A phenylalanine juts from the middle of a long helix in the target, a phage protein from Streptococcus suis. The starting design, a 71-residue minibinder, lays its first helix across this ring and brings a loop and a second helix alongside. All structures and binding effects here are computed, not measured.

Target sequence: MKVLLYIVNALRRLNDRFEAKIEARNQYFKEVMKEFGELYDRGRAGELKLPENTLTKFAKTRNIKQVEKLNHQIKEMNGL

Starting design: MQTEKELIAEIIALKAVIQEKKEYIKKNDKDIFSSGGNSKESFEEINKKFLKKTRQKLKEIYEEALSDLLN

The two are predicted to dock like this:
């Protein structure tokens, strides 16, 4: 009984950690996408410079890391 | 208080869904956007669906394993 309970509790904690990892990835993705939207809106308002073909570059991204790189490029161009 | 058979059934179910979560995380390191055609699907909705599915699977595997152990 005590060994089984130890194993179950260890697996419950491991399962919780994996769920937390998945949920944290949600927050990361939301933050990166929100940042792109804000940078793009500021660029369209004339408050900062945008790379040539910014929307096309965004549409061609295949994963969130590529969006993050685009955000970094925009920020670097503008000294942010 | 949980019985030994209930604990064993839970171990079986947890191991199965943990393995599925490991593979999901590994798969999603590469490409999150491509499956939705020309639009980017909400990552929150994709992950929410996965968590809902695996929570339901945990319950189903547990109940099946417990039923097998009791019979």
């Amino acid at each position: 009984m005590k060994v089984l309970l130890y194993i179950v509790n260890a697996l419950r904690r491991l399962n919780d950690r994996f769920e937390a990892k998945i949920e944290a990835r949600n927050q990361y993705f939301k933050e990166v996408m929100k940042e792109f939207g804000e940078l793009y809106d500021r660029g369209r308002a004339g408050e900062l410079k945008l790379p040539e073909n910014t929307l096309t570059k965004f549409a061609k991204t295949r994963n969130i890391k590529q969006v993050e790189k685009l955000n970094h490029q925009i920020k670097e161009m503008n000294g942010l | 208080m949980q019985t030994e058979k209930e604990l064993i059934a839970e171990i079986i179910a947890l191991k199965a869904v943990i393995q599925e979560k490991k593979e999901y995380i590994k798969k999603n390191d590469k490409d999150i956007f491509s499956s939705g055609g020309n639009s980017k699907e909400s990552f929150e909705e994709i992950n929410k669906k996965f968590l809902k599915k695996t929570r339901q699977k945990l319950k189903e595997i547990y109940e099946e394993a417990l039923s097998d152990l009791l019979n």

Each variant is made from, and compared with, the incumbent, the best design so far. Mutations are always in the binder.

## Variant 1

What does K to L at position 22, in the first helix, do?

Result: Predicted binding is unchanged. Leucine rests against target F18 as lysine did, so the contact probably needs only a hydrocarbon chain. The starting design remains the incumbent.

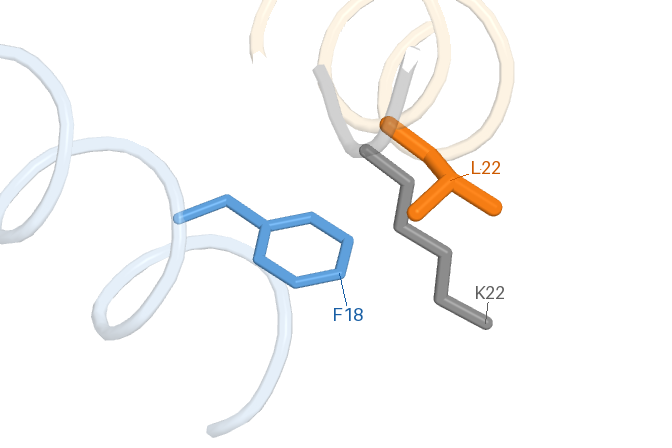
K to L at position 22 beside target F18, with the old side chain gray, the new one orange and target residues blue. Each close-up shows one of several predicted models, with close polar atoms joined by dashes; the text goes by what most predictions agree on, which may be fewer bonds.

## Variant 2

What about E to D at position 44, in the second helix?

Result: The predicted effect is neutral, and the mutation is dropped. The shorter acid keeps the salt bridge to target K30 and hydrogen-bonds to target N26, which glutamate lay against. Either length seems to serve.

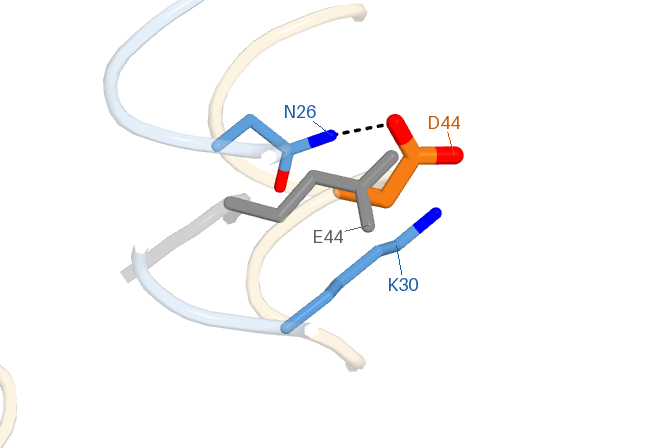
E to D at position 44, with target N26 and K30.

## Variant 3

How do D to E at position 29 and F to V at position 50 fare together?

Result: Predicted binding stays about level, and neither is kept. The first-helix salt bridge to target R25 and the second-helix packing on target I22 both dwindle to glancing contacts, suggesting neither is essential.

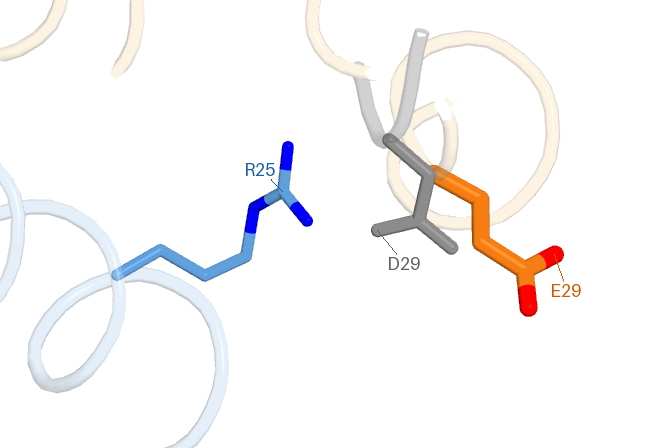
D to E at position 29, with target R25.

## Variant 4

What follows from N to Q at position 28 with N to L at position 47?

Result: The variant is predicted to bind more tightly and becomes the incumbent. N28 made a backbone hydrogen bond to target R25; the longer Q28 also bonds to R25 and reaches target F29. Across on the second helix, L47 still lies against target N26 but gives up asparagine's hydrogen bond to it and contact with target I22. Binder F43 gains target K30 and M33, while binder F50 and L51 leave I22. Extra nonpolar packing may help, but neither mutation can be credited alone.

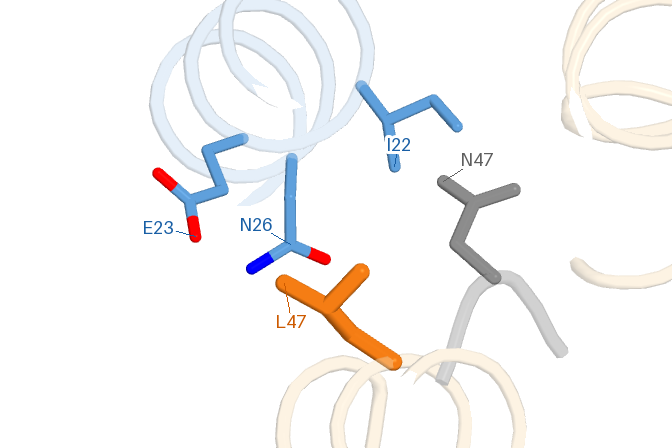
N to L at position 47, with target I22, E23 and N26.

## Variant 5

What does T to M at position 54, in the second helix, change?

Result: The mutation is predicted to strengthen binding, and it joins Q28 and L47 in the incumbent. Neither side chain steadily touches the target, so the effect is presumably indirect. Binder I32 gains a backbone-to-backbone hydrogen bond with target R62 and contact with target N63, and binder L47 reaches target I22, though binder D29 and F33 leave target N63 and I64, respectively.

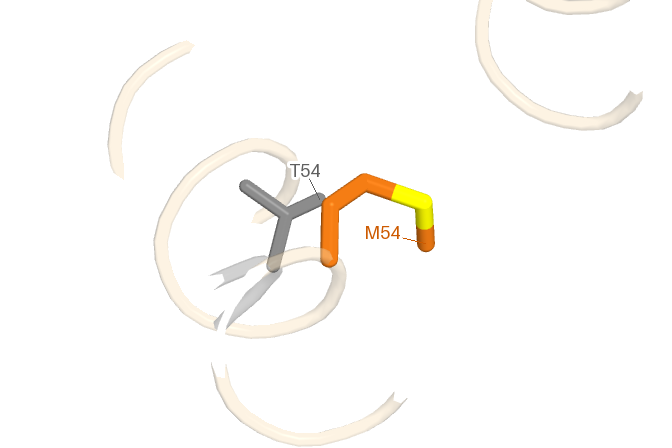
T to M at position 54, with no target residue near enough to draw.

## Variant 6

What happens with E to V at position 44?

Result: Predicted binding is much weaker, so the incumbent stands. Glutamate packed against target K30 and paired with its charge; valine makes no steady contact. Since aspartate was tolerated earlier, the lost charge is a likely cause, perhaps compounded by valine's poor fit in helices.

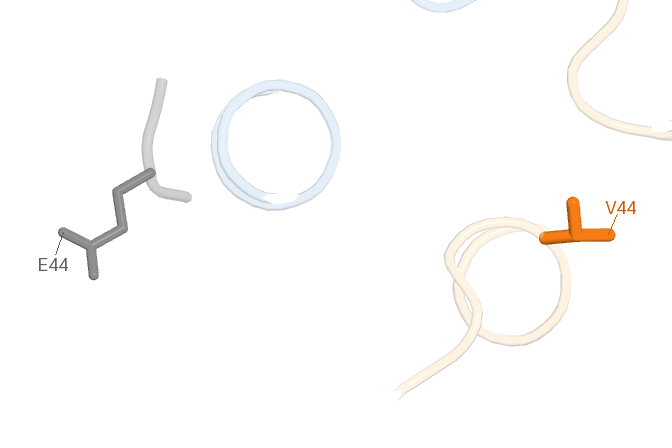
E to V at position 44, with the old binder overlaid on the new pose and no target residue in range.

## Variant 7

How does the binder respond to K to E at position 40 plus F to K at position 43?

Result: The pair is predicted to diminish binding and is discarded. From the loop, K40 lay against target M33, F58 and A59 and hydrogen-bonded to the backbone of target F58, A59 and T61. Glutamate, which cannot donate such bonds, loses steady contact. On the second helix, F43 covered target N26, F29, K30 and M33, whereas lysine retains only F29. Either loss could be responsible.

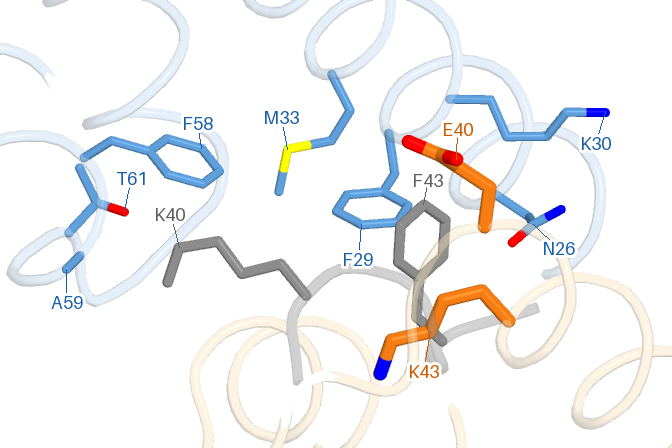
K to E at position 40 and F to K at position 43, with target residues including F29, M33, F58 and A59.

## Variant 8

What is the effect of K to A at position 30, at the end of the first helix?

Result: The predicted effect is negative, and lysine stays. Its backbone hydrogen bond to target N63 disappears, as do binder I32's links to target R62 and N63. Alanine has the same backbone, so the loop may have shifted.

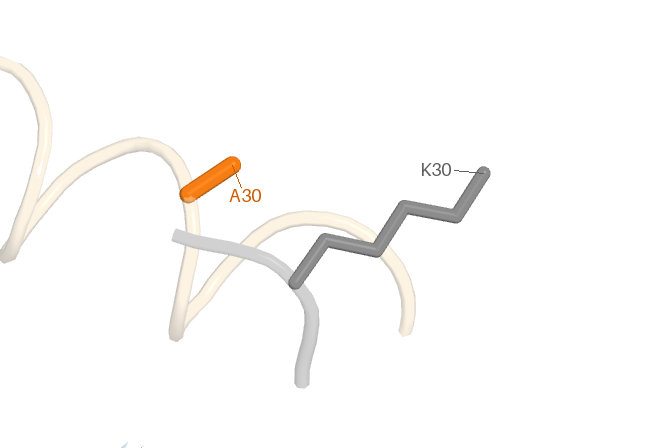
K to A at position 30, with the old binder overlaid on the new pose and no target residue in range.

## Variant 9

What comes of I to L at position 25 with F to K at position 43?

Result: This variant is predicted to bind more weakly and is set aside. In the first helix, L25 keeps target F18, K21 and I22 but loses R25. K43 again holds only target F29. Its recurrence casts suspicion on losing the aromatic ring, without isolating that cause.

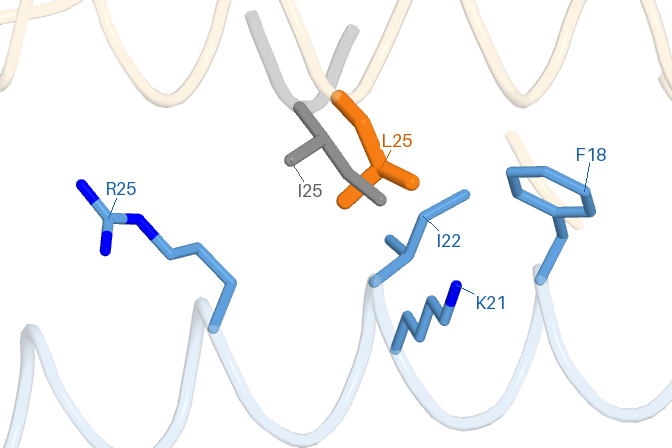
I to L at position 25, with target F18, K21, I22 and R25.

## Variant 10

What if K to R at position 40 accompanies E to R at position 44?

Result: Together they are predicted to weaken binding, leaving the incumbent in place. R40 keeps lysine's charge but none of its steady contacts. R44 replaces the salt bridge to target K30 with a like charge nearby. Both misfit and repulsion are plausible.

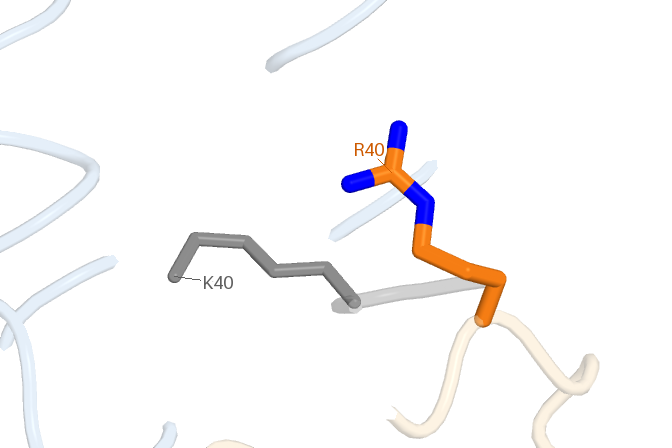
K to R at position 40, with the old binder overlaid on the new pose and no target residue in range.

## Variant 11

How does F to L at position 33, in the loop, fare?

Result: Predicted binding is weaker, so phenylalanine is retained. Its ring touched target M33, T61, R62, N63 and V67, while leucine merely grazes R62. The smaller, nonaromatic side chain seems a poorer match.

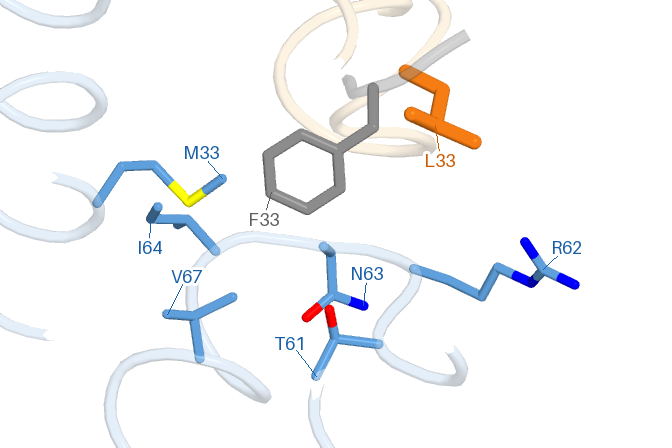
F to L at position 33, with target M33, T61 through I64, and V67.

## Variant 12

And I to L at position 18, midway along the first helix?

Result: The swap is predicted to diminish binding and is not kept. Leucine preserves contact with target L14, N15 and F18 but loses L11. The two side chains are isomers, so branching probably matters here.

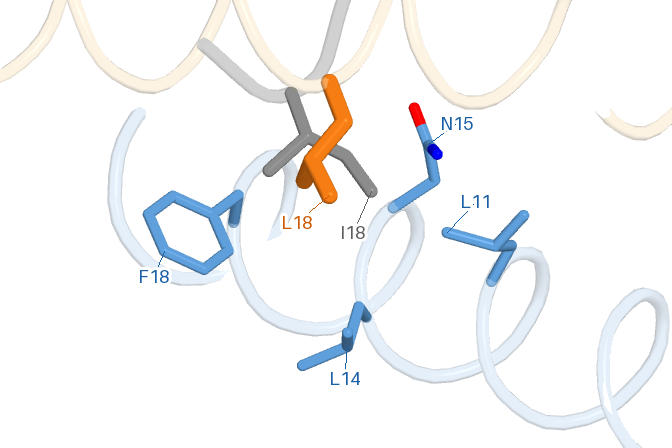
I to L at position 18, with target L11, L14, N15 and F18.

## Variant 13

What do G to S at position 36 and E to V at position 44 do?

Result: The predicted effect is strongly negative, and both are dropped. Loop position 36 has no steady target contact either way. V44 touches target K30 but cannot form the salt bridge. Valine alone already brought a large predicted loss, so serine's role is unclear.

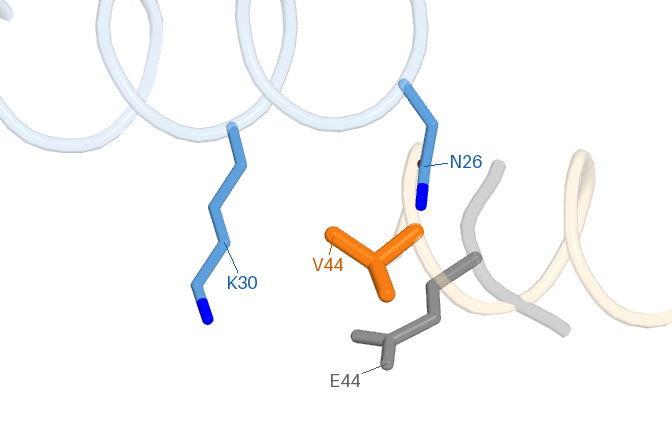
E to V at position 44, with target N26 and K30.

## Variant 14

What about F to Y at position 33?

Result: Predicted binding holds roughly steady, and the incumbent is unchanged. Of phenylalanine's partners, tyrosine keeps only target R62. An aromatic ring may be what counts, though the contacts do not explain why so much packing can be spared.

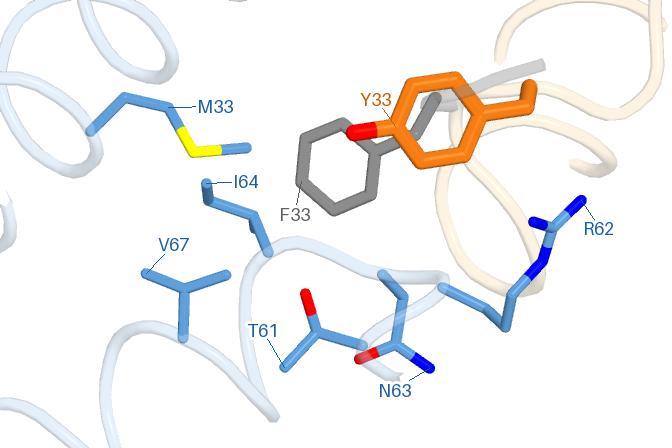
F to Y at position 33, with target M33, T61 through I64, and V67.

## Variant 15

What follows from Y to N at position 24 with I to V at position 32?

Result: The variant is predicted to bind far more weakly and is discarded. First-helix Y24 rested on target I22, while loop I32 touched target F29 and N63 and bonded to R62's backbone. Both replacements are smaller, but the variant cannot be placed reliably on the target, so its contacts and the cause are unknown.

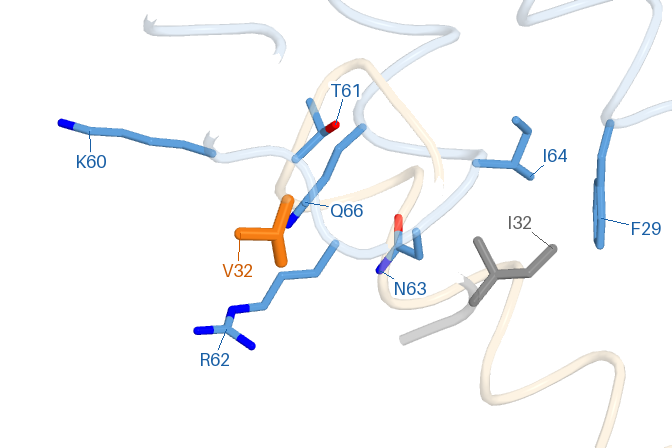
I to V at position 32, overlaid on the earlier design's pose, with target F29, R62, N63 and neighbors.

## Variant 16

How do K to Q at position 22 and E to V at position 44 combine?

Result: Predicted binding is far weaker, and the incumbent stays. The original residues met target F18 and K30, respectively; the new arrangement is too uncertain to read. V44 could account for the decline, leaving glutamine's effect unresolved.

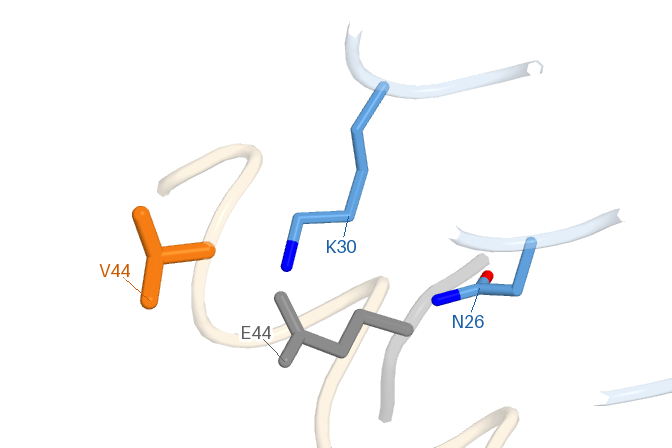
E to V at position 44, overlaid on the earlier design's pose, with target N26 and K30.

## Variant 17

What does Q to D at position 2, in the binder's N-terminal tail, do?

Result: It is predicted to weaken binding and is not adopted. Glutamine hydrogen-bonded to target R12. Aspartate, despite its complementary charge, makes no steady contact, perhaps because it is too short.

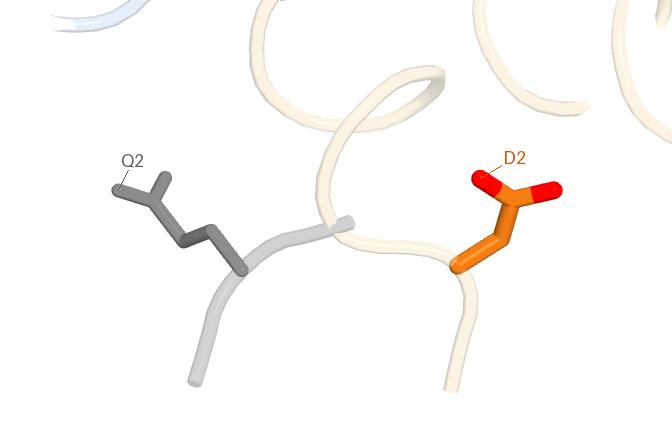
Q to D at position 2, with the old binder overlaid on the new pose and no target residue in range.

## Variant 18

And Q to K at position 2?

Result: The predicted effect is negligible, so glutamine stays. Lysine gives up the hydrogen bond and puts a positive charge near target R12. That bond therefore cannot fully explain aspartate's result; length may matter more than charge.

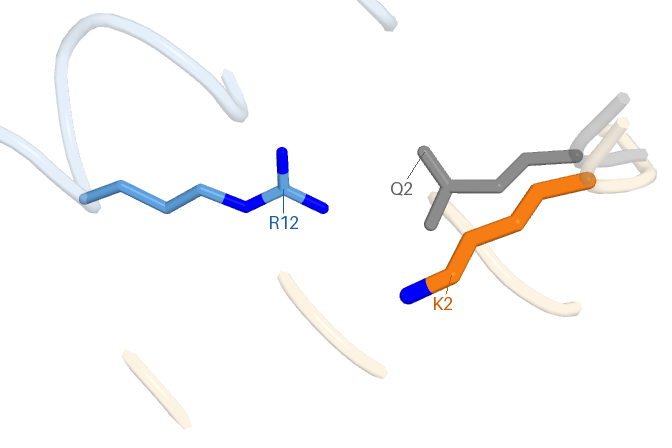
Q to K at position 2, with target R12.

## Variant 19

What happens when K to E at position 40 joins E to V at position 44?

Result: The combination is predicted to diminish binding sharply and is dropped. E40 loses lysine's packing and bonds around target F58 and A59. V44 touches target M33 instead of pairing with K30. Given valine's effect alone, position 40's share cannot be separated.

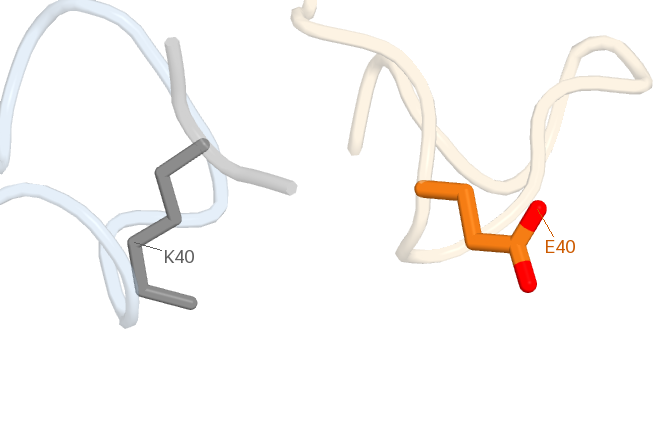
K to E at position 40, with the old binder overlaid on the new pose and no target residue in range.

## What this target wants

The best design is variant 5, carrying Q28, L47 and M54. It is predicted to bind much more tightly than the starting design, with a confidently modelled interface.

Final design: MQTEKELIAEIIALKAVIQEKKEYIKKQDKDIFSSGGNSKESFEEILKKFLKKMRQKLKEIYEEALSDLLN

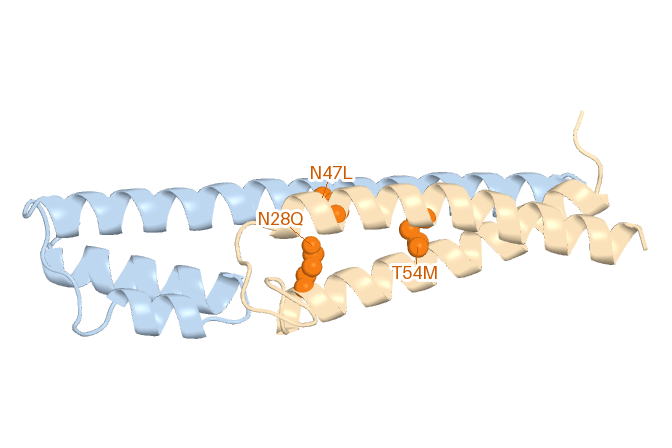
The final complex, with the target pale blue, the binder pale orange and side chains differing from the start as orange spheres.

The predictions favor a nonpolar first-helix face along the target's stretch from L4 to I22. Binder L7, I11, L14, I18 and I25 supply it, with isoleucine preferred to leucine at 18. Binder E10 and K21 add salt bridges to target R12 and E19, though neither was varied.

Farther along, they favor an acid at binder position 44 facing target K30, and an aromatic ring at 33 beside target R62. Binder K30 is worth keeping, as are Q28 and L47 as a pair and M54 for its apparently indirect benefit. Binder Y24, I25, I32, K40 and F43 also look worth preserving, although each was changed only alongside another mutation.

The clearest thing to avoid is valine at binder position 44, followed by leucine at 18 or 33, alanine at 30 and aspartate at 2, each of which alone weakens predicted binding.